Design review of a minibinder against molybdopterin-guanine dinucleotide biosynthesis protein B

The target was molybdopterin-guanine dinucleotide biosynthesis protein B from Pseudomonadota. Its site comprised a strand available for backbone pairing, a mostly hydrophobic surface beside it, and a helix face rich in small side chains.

Target sequence: MKILAVSGWSGAGKTTLIAALIPLLKARGLSVSTVKHAHHGVTLDKPGKDSFVHAEAGAREVILTTQDGFAVFSRQPAPLEALLARLTPVDLVLVEGFKAEALPRLSVYREALGKPAPWPDEHLLAVAADTPLPNCPVAVLPLDKPGDIADFLIPALGLNKTGNG

Starting binder, 87 residues: SKEIEFTWYLKNGEEMLISIEQDEDGKFSAEVDIIALREPSEKEVKRLIKIAKNVVRLAIKELFGVEVDDDFPIDIDINYPGGKISN

Here is the predicted structure of the unmutated complex.
Amino acid sequence: MKILAVSGWSGAGKTTLIAALIPLLKARGLSVSTVKHAHHGVTLDKPGKDSFVHAEAGAREVILTTQDGFAVFSRQPAPLEALLARLTPVDLVLVEGFKAEALPRLSVYREALGKPAPWPDEHLLAVAADTPLPNCPVAVLPLDKPGDIADFLIPALGLNKTGNG
Amino acid sequence: SKEIEFTWYLKNGEEMLISIEQDEDGKFSAEVDIIALREPSEKEVKRLIKIAKNVVRLAIKELFGVEVDDDFPIDIDINYPGGKISN
């Protein structure tokens, strides 16, 4: 199981890129899961309505389900390592929002945000950008070409089925 | 403001990445990124959009305690290997 951090400033398009990459990676025969850490916590501890889910009174996990599908919510904070251990094994986990982790990193960059360059960063594999970055010490990939980004990531993360598949 | 992000798992192996935000005025906005395994037909697009809208309304009701109208605007993208379809 390989892990890639997807980073960038708020509004840079991290979630949009992740959503575009998942079907492309799956089409290339890879299983993919995501983990996200929210910057601002939401407290769901107020039972002010008749129809709240079973998050009240110490429930650790809450399941919301219909005939069409389901979601699982956990009220218990956990470090990234513990979250990864709960996942069904997959080829790649895309991680968003864990800034301090020492993970291989794809940074999303938009010129219009006016934010600092994501380098230097010893874990940076590439920058997905909407503008040329001539001083960038790593590969610069077109943000609007997620197929090219997927093709870069596979060998860079060792996700190739080498020789036998 | 309050924000929640989650994945909704569909029966067919499709997924929805859902983001719901409530601003300081109590107004909701929602974005849904649907992950499809292949280009959906027009019938499948209508099905996925309907499910996404129902799931967002259900989540707002169950997690925030608020009912929103059937015509509550939701930004929906359907992502598949060859492209993207927006509502």
């Amino acid at each position: 199981m390989k892990i890639l951090a997807v980073s960038g400033w708020s509004g840079a398009g991290k979630t949009t890129l992740i959503a575009a990459l998942i079907p492309l990676l799956k089409a290339r025969g890879l299983s993919v899961s995501t983990v996200k850490h929210a910057h601002h916590g939401v407290t769901l501890d107020k039972p002010g309505k008749d129809s709240f889910v079973h998050a009240e009174a110490g429930a650790r996990e809450v399941i919301l389900t219909t005939q069409d599908g389901f979601a699982v919510f956990s009220r218990q904070p956990a470090p990234l390592e513990a979250l990864l251990a709960r996942l069904t094994p997959v080829d790649l986990v895309l991680v968003e929002g864990f800034k301090a982790e020492a993970l291989p990193r794809l940074s999303v960059y938009r010129e219009a945000l006016g934010k600092p360059a994501p380098w230097p960063d010893e874990h940076l594999l590439a920058v997905a950008a909407d503008t040329p970055l001539p001083n960038c010490p790593v590969a610069v990939l077109p943000l609007d070409k997620p197929g090219d980004i997927a093709d870069f990531l596979i060998p860079a993360l060792g996700l190739n089925k080498t020789g036998n598949g | 403001s309050k924000e929640i992000e989650f994945t909704w798992y569909l029966k067919n192996g499709e997924e929805m990445l859902i983001s719901i935000e409530q601003d300081e005025d109590g107004k909701f906005s929602a974005e849904v990124d649907i992950i499809a395994l292949r280009e959906p037909s027009e019938k499948e697009v209508k099905r996925l959009i309907k499910i996404a809208k129902n799931v967002v309304r259900l989540a707002i009701k169950e997690l925030f305690g608020v009912e929103v109208d059937d015509d509550f605007p939701i930004d929906i993208d359907i992502n598949y290997p060859g492209g993207k379809i927006s509502n």

All structures and outcomes here were computed rather than measured. Residues belong to the binder unless labelled as the target's.

At the start, the binder's first strand paired through Y9 with target F70. F6 rested on target A71 and F73, and W8 spanned target L64 to T66 and G69 to A71. The binder's helix set L58 against target L64, while D33, I35, N79 and P81 faced the target helix.

Trial 1 introduced F6N/P81V, which the model suggested would hinder recognition of the target. No reliable bound arrangement emerged. Replacing the ring on target A71 and F73 with a small amide probably cost hydrophobic packing, although losing the proline against target P23 and A27 may also have mattered.

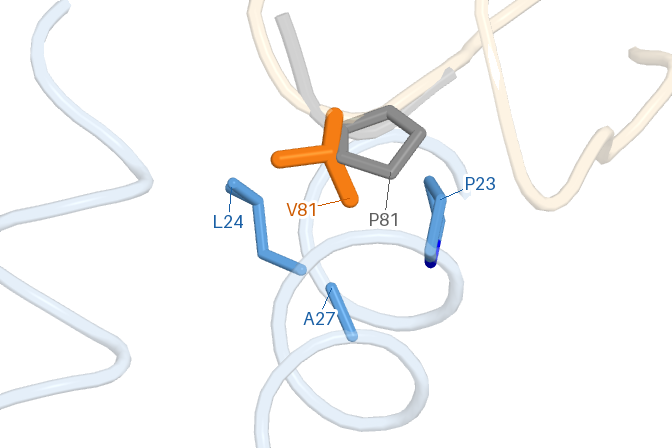
P81V is overlaid on the earlier pose near target P23, L24 and A27, with the old side chain gray, the new one orange and target residues blue. Throughout, dashed lines are the polar contacts of just the one model drawn; a bond that most other predictions lack is treated as absent in the text.

When introduced in trial 2, Y9H/D33Y greatly improved predicted binding. H9 kept the backbone hydrogen bond and packing with target F70. On the third strand, D33 had reached only target A19, whereas Y33 covered target T15, T16 and A19 and hydrogen-bonded to target T16. A broad ring over these small residues was the likelier source of the gain, though neither mutation was tested alone. Both were carried forward.

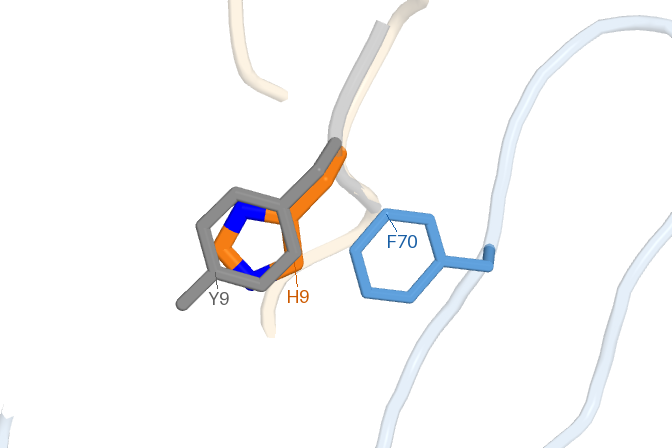
Y9H is shown beside target F70.

Trial 3 modified the binder through E3L/Y33T, and its predicted affinity fell sharply. The model could not place this variant with confidence. E3, on the first strand, had only grazed target H40 and V42, so removing the ring from the target helix seemed the more probable cause.

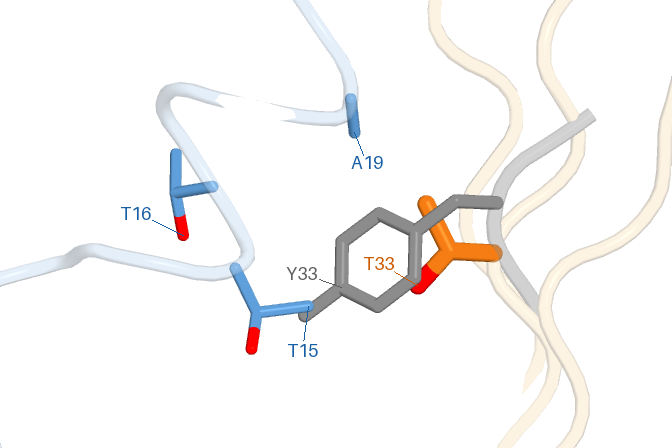
Y33T is shown with target T15, T16 and A19.

Given K2I/Y33K in trial 4, the model expected greatly diminished binding. Position 2 remained peripheral. K33 still lay on the same three target residues but lacked the hydrogen bond, and I4 and F64 lost their respective contacts with target F73 and V42. A flexible, charged chain was probably a poor substitute for a flat ring.

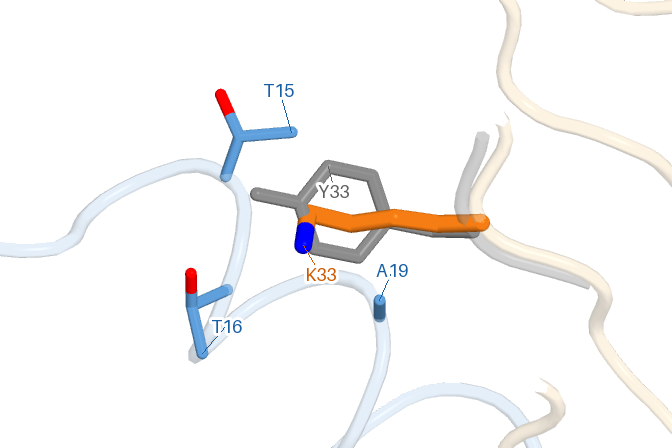
Y33K is shown against target T15, T16 and A19.

In trial 5, L58D/N79W made the binder far inferior to the best design so far in predicted binding. D58 gave up target L64 and only brushed target T66, and K11 stopped packing against target Q67. On the fourth strand, W79 extended from target A19 to T16 and A20. That wider coverage apparently could not offset a carboxylate at a hydrophobic contact, and may have been unfavorable itself.

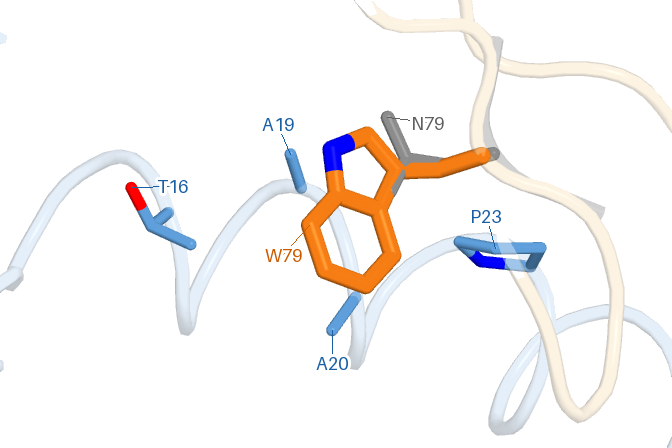
N79W is shown with target T16, A19, A20 and P23.

For trial 6, the model suggested that R47M/E62D left recognition about the same, and the pair was not kept. In the binder's helix, M47 lost a marginal contact with target D68. D62 still met target G48 and L64, but left target F52 and sat near the like charge of target D50. Neither original side chain appeared essential.

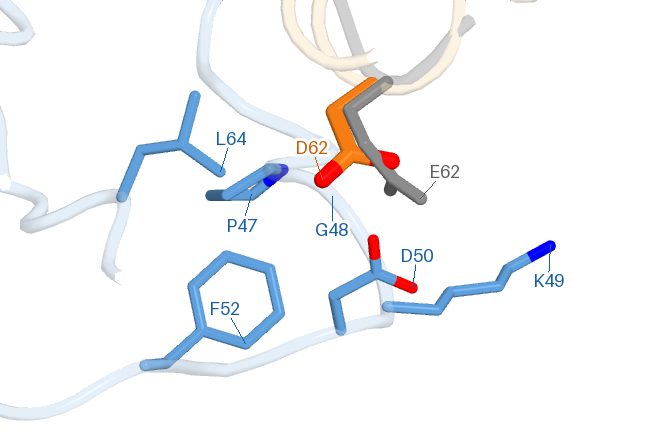
E62D is shown among target G48, D50, F52 and L64.

Introducing E3Q/H9F in trial 7 had no appreciable effect on predicted binding, and neither mutation was retained. Q3 gained backbone hydrogen bonds with target H40 and V42 without evident benefit. F9 paired with target F70 just as tyrosine and histidine had, suggesting that the backbone mattered more here than the choice of ring.

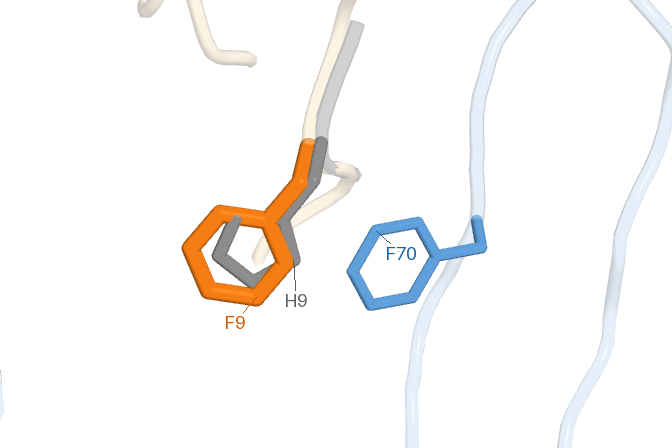
H9F is shown next to target F70.

With W8M/F64Q in trial 8, computed affinity fell. M8 kept target T66, G69 and A71 but no longer reached target L64, T65 or F70. Q64, in the binder's helix, left target V42, and I4 left target F73, although K11 gained a backbone hydrogen bond with target D68. Methionine was probably too narrow for the surface that tryptophan had covered.

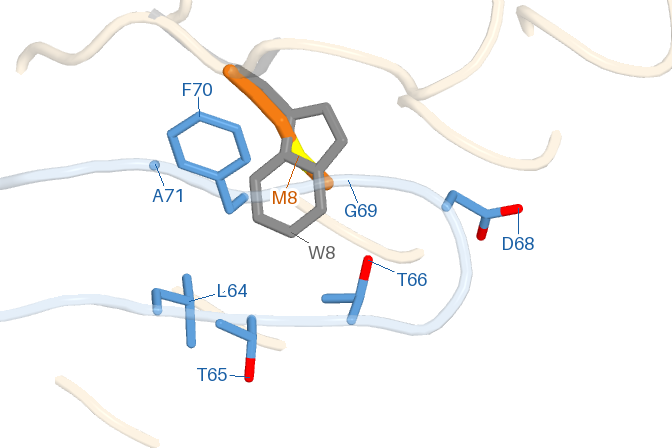
W8M is shown with target L64 to T66 and D68 to A71.

Given L17K/F64W in trial 9, the model expected much weaker binding. On the second strand, K17 traded packing against target A19 for a hydrogen bond to target T34, and the salt bridge from E15 to target K26 disappeared. Since W64 still touched target V42, suspicion fell mainly on the new charge beside a nonpolar part of the target helix.

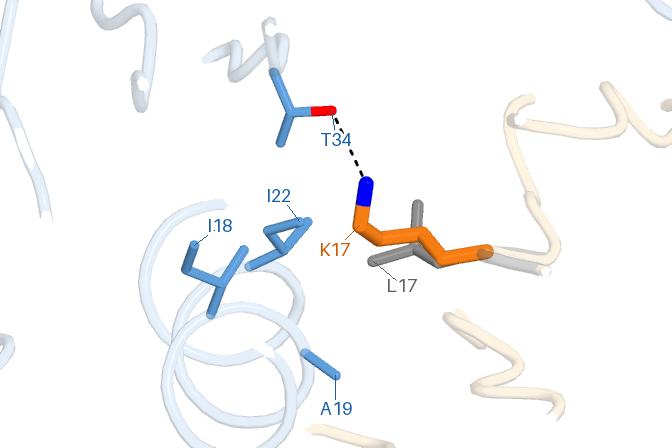
L17K is shown near target I18, A19, I22 and T34.

In trial 10, I51M/F64D left predicted binding on par with the best design so far, which stayed unchanged. M51, in the binder's helix, preserved the contact with target D68, and K11 gained a backbone hydrogen bond to that residue. Position 64 lost target V42, I4 lost target F73, and E15 lost its salt bridge. These contacts thus seemed dispensable, pointing further toward W8M and L17K in the preceding two trials.

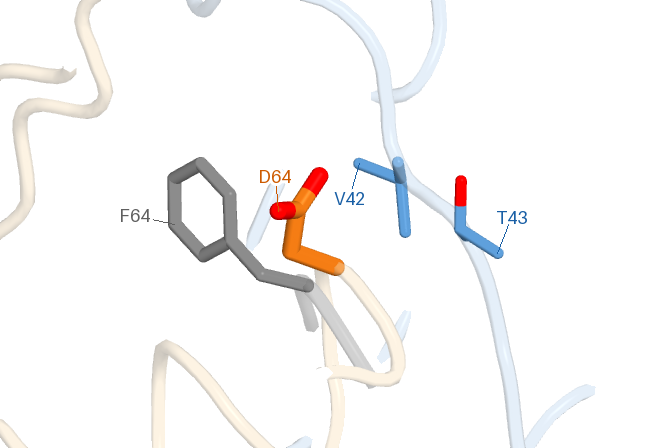
F64D is shown near target V42 and T43.

Trial 11 tested I51E/L58A, which the model suggested would severely hinder recognition. It yielded no dependable complex. Glutamate at position 51 could have repelled target D68, while alanine at 58 was probably too short to reach target L64. The two effects could not be separated.

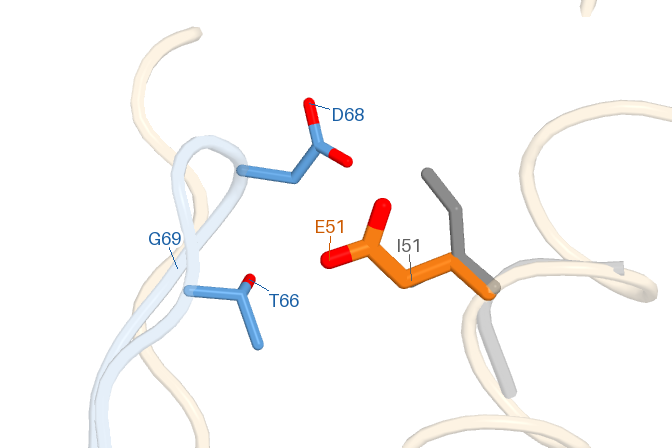
I51E is shown with target T66, D68 and G69.

When introduced in trial 12, K11R/N79W impaired predicted binding. In the loop after the first strand, R11 reproduced lysine's hydrogen bond to the backbone of target Q67 and its packing with target Q67 and D68. W79 again spread across target T16, A19 and A20. The contacts did not explain the decline, but both variants carrying W79 had now fared poorly.

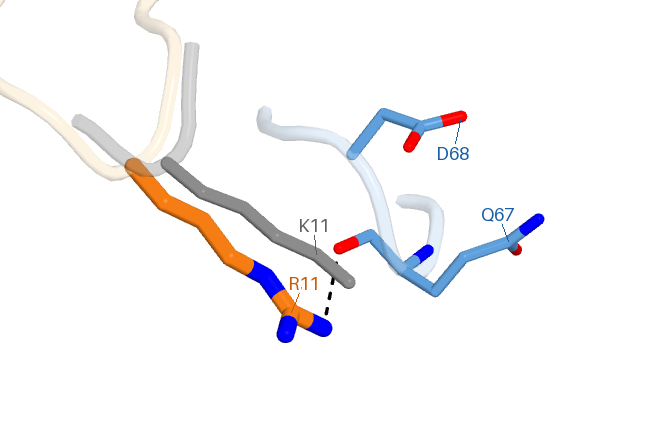
K11R is shown beside target Q67 and D68.

Trial 13 altered the binder through K2W/I51N, and its modelled affinity dropped. W2 found no stable partner, N51 scarcely reached target D68, and the E15 salt bridge was lost. Considering the earlier methionine and glutamate variants, position 51 seemed to prefer a sizeable nonpolar side chain, even beside an acidic residue.

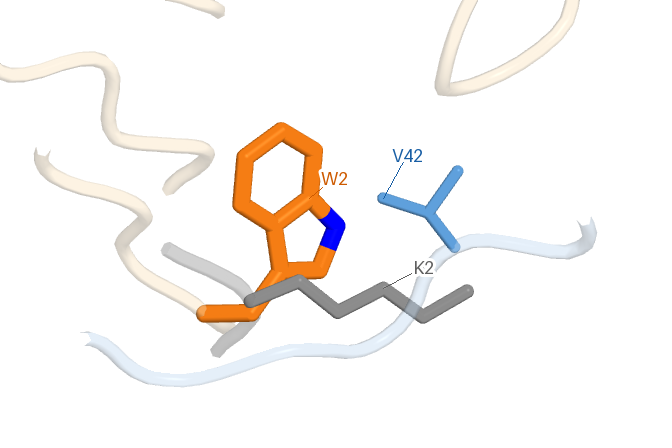
K2W is shown near target V42.

Given Y33D/E62A in trial 14, the model expected binding to be greatly diminished. D33 retreated to target A19 alone, while A62 exchanged packing with target G48, F52 and L64 for glancing contacts with target S51 and L64. This supported the value of Y33, though shortening residue 62 may have contributed.

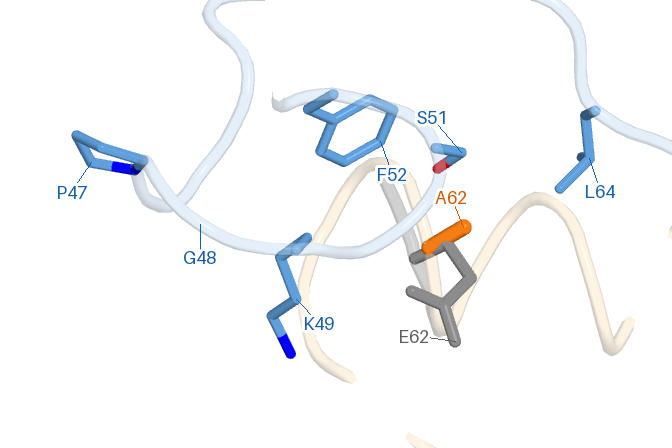
E62A is shown among target G48, S51, F52 and L64.

In trial 15, I4T/L58K made the binder inferior to the best design so far in computed binding. T4 lost target V42 and only skimmed target F73, although L63 picked up target V42. K58 left target L64 to hydrogen-bond with target S51 and lie against target F52. These new contacts apparently did not repay the loss of two hydrophobic side chains.

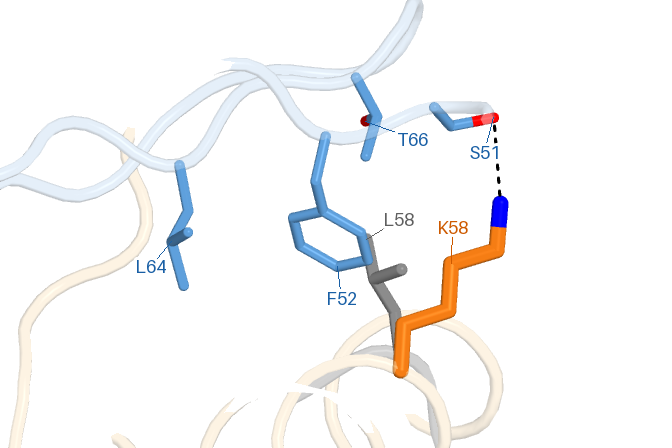
L58K is shown with target S51, F52, L64 and T66.

For trial 16, the model suggested that I4V/E5P greatly enhanced recognition. V4 kept target V42 but released target F73. P5 rested against target K36 and A38, and E3 took over the salt bridge to target K36, while K11 lost its packing with target D68. Proline may have stiffened the first strand in a suitable shape, but its contribution was not isolated from that of valine. Both mutations were carried forward.

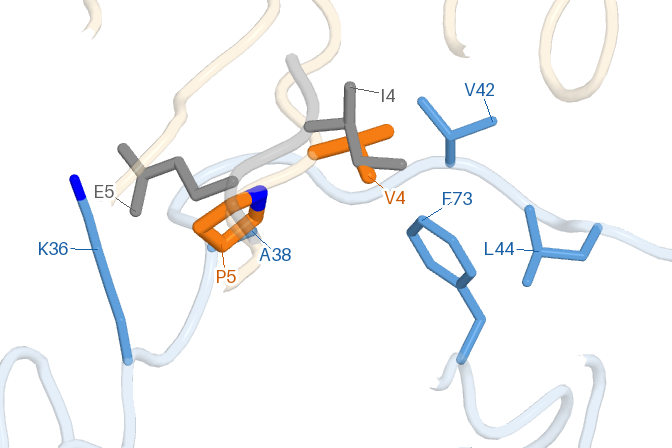
I4V/E5P is shown with target K36, A38, V42, L44 and F73.

Introducing F6R/I35L in trial 17 severely impaired predicted binding, leaving no trustworthy bound structure. Arginine brought charge to the hydrophobic patch at target A71 and F73, echoing the polar replacement in trial 1. Leucine's different branching could also have disturbed the fit against target A19, I22 and P23.

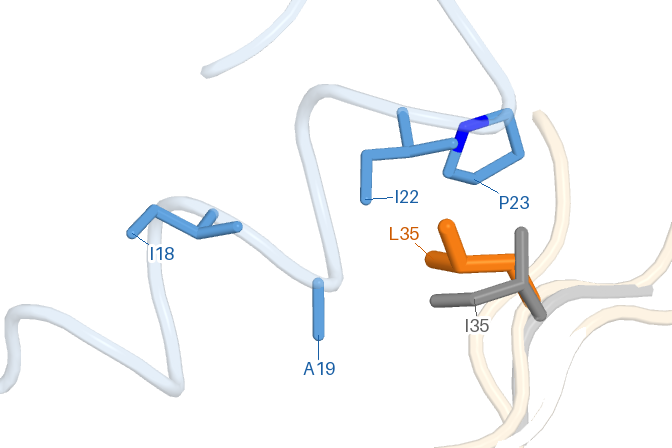
I35L is overlaid on the earlier pose near target I18, A19, I22 and P23.

With Y33W/N79V in trial 18, predicted affinity fell steeply. W33 covered the same three target residues as tyrosine and made a hydrogen bond to target T16, which Y33 by then lacked. V79 touched target A20 as well as A19. The contacts offered no explanation, although the larger ring or the branched valine may have fitted less comfortably.

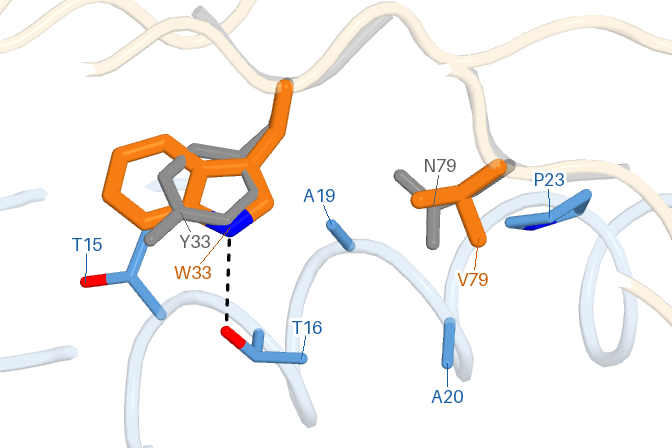
Y33W/N79V is shown with target T15, T16, A19, A20 and P23.

The best design overall came from trial 16 and carried I4V/E5P/Y9H/D33Y. It had a confidently modelled interface and was predicted to bind far better than the starting design.

Final sequence: SKEVPFTWHLKNGEEMLISIEQDEDGKFSAEVYIIALREPSEKEVKRLIKIAKNVVRLAIKELFGVEVDDDFPIDIDINYPGGKISN

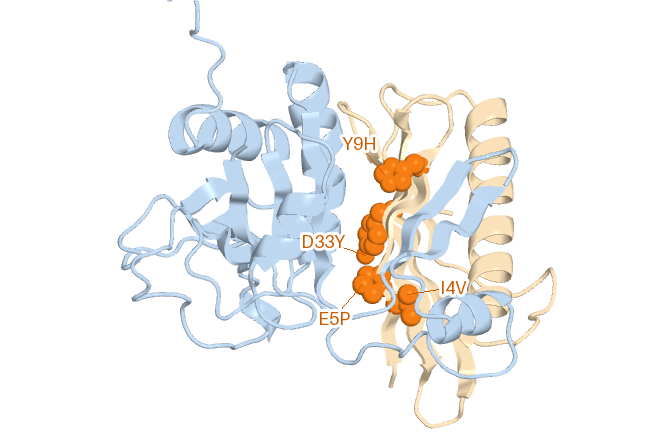
The whole final complex is shown with the target pale blue, the binder pale orange and the side chains that differ from the start as orange spheres.

The predictions favored a first strand paired with target F70 through position 9, where several rings served, with F6 on target A71 and F73 and a broad W8 alongside. They favored V4 and P5 together near target V42, K36 and A38, with E3 supplying the salt bridge. Against the target helix they preferred tyrosine at 33, accompanied by nonpolar L17 and I35, and in the binder's helix they preferred isoleucine or methionine at 51 and leucine at 58. Positions 47 and 64 appeared more tolerant. Because mutations came in pairs, these assignments remained inferences, but the predictions argued against polar or charged residues at 6, 17, 51 and 58, smaller side chains at 8 or 58, and replacing Y33 or N79 merely to add contacts.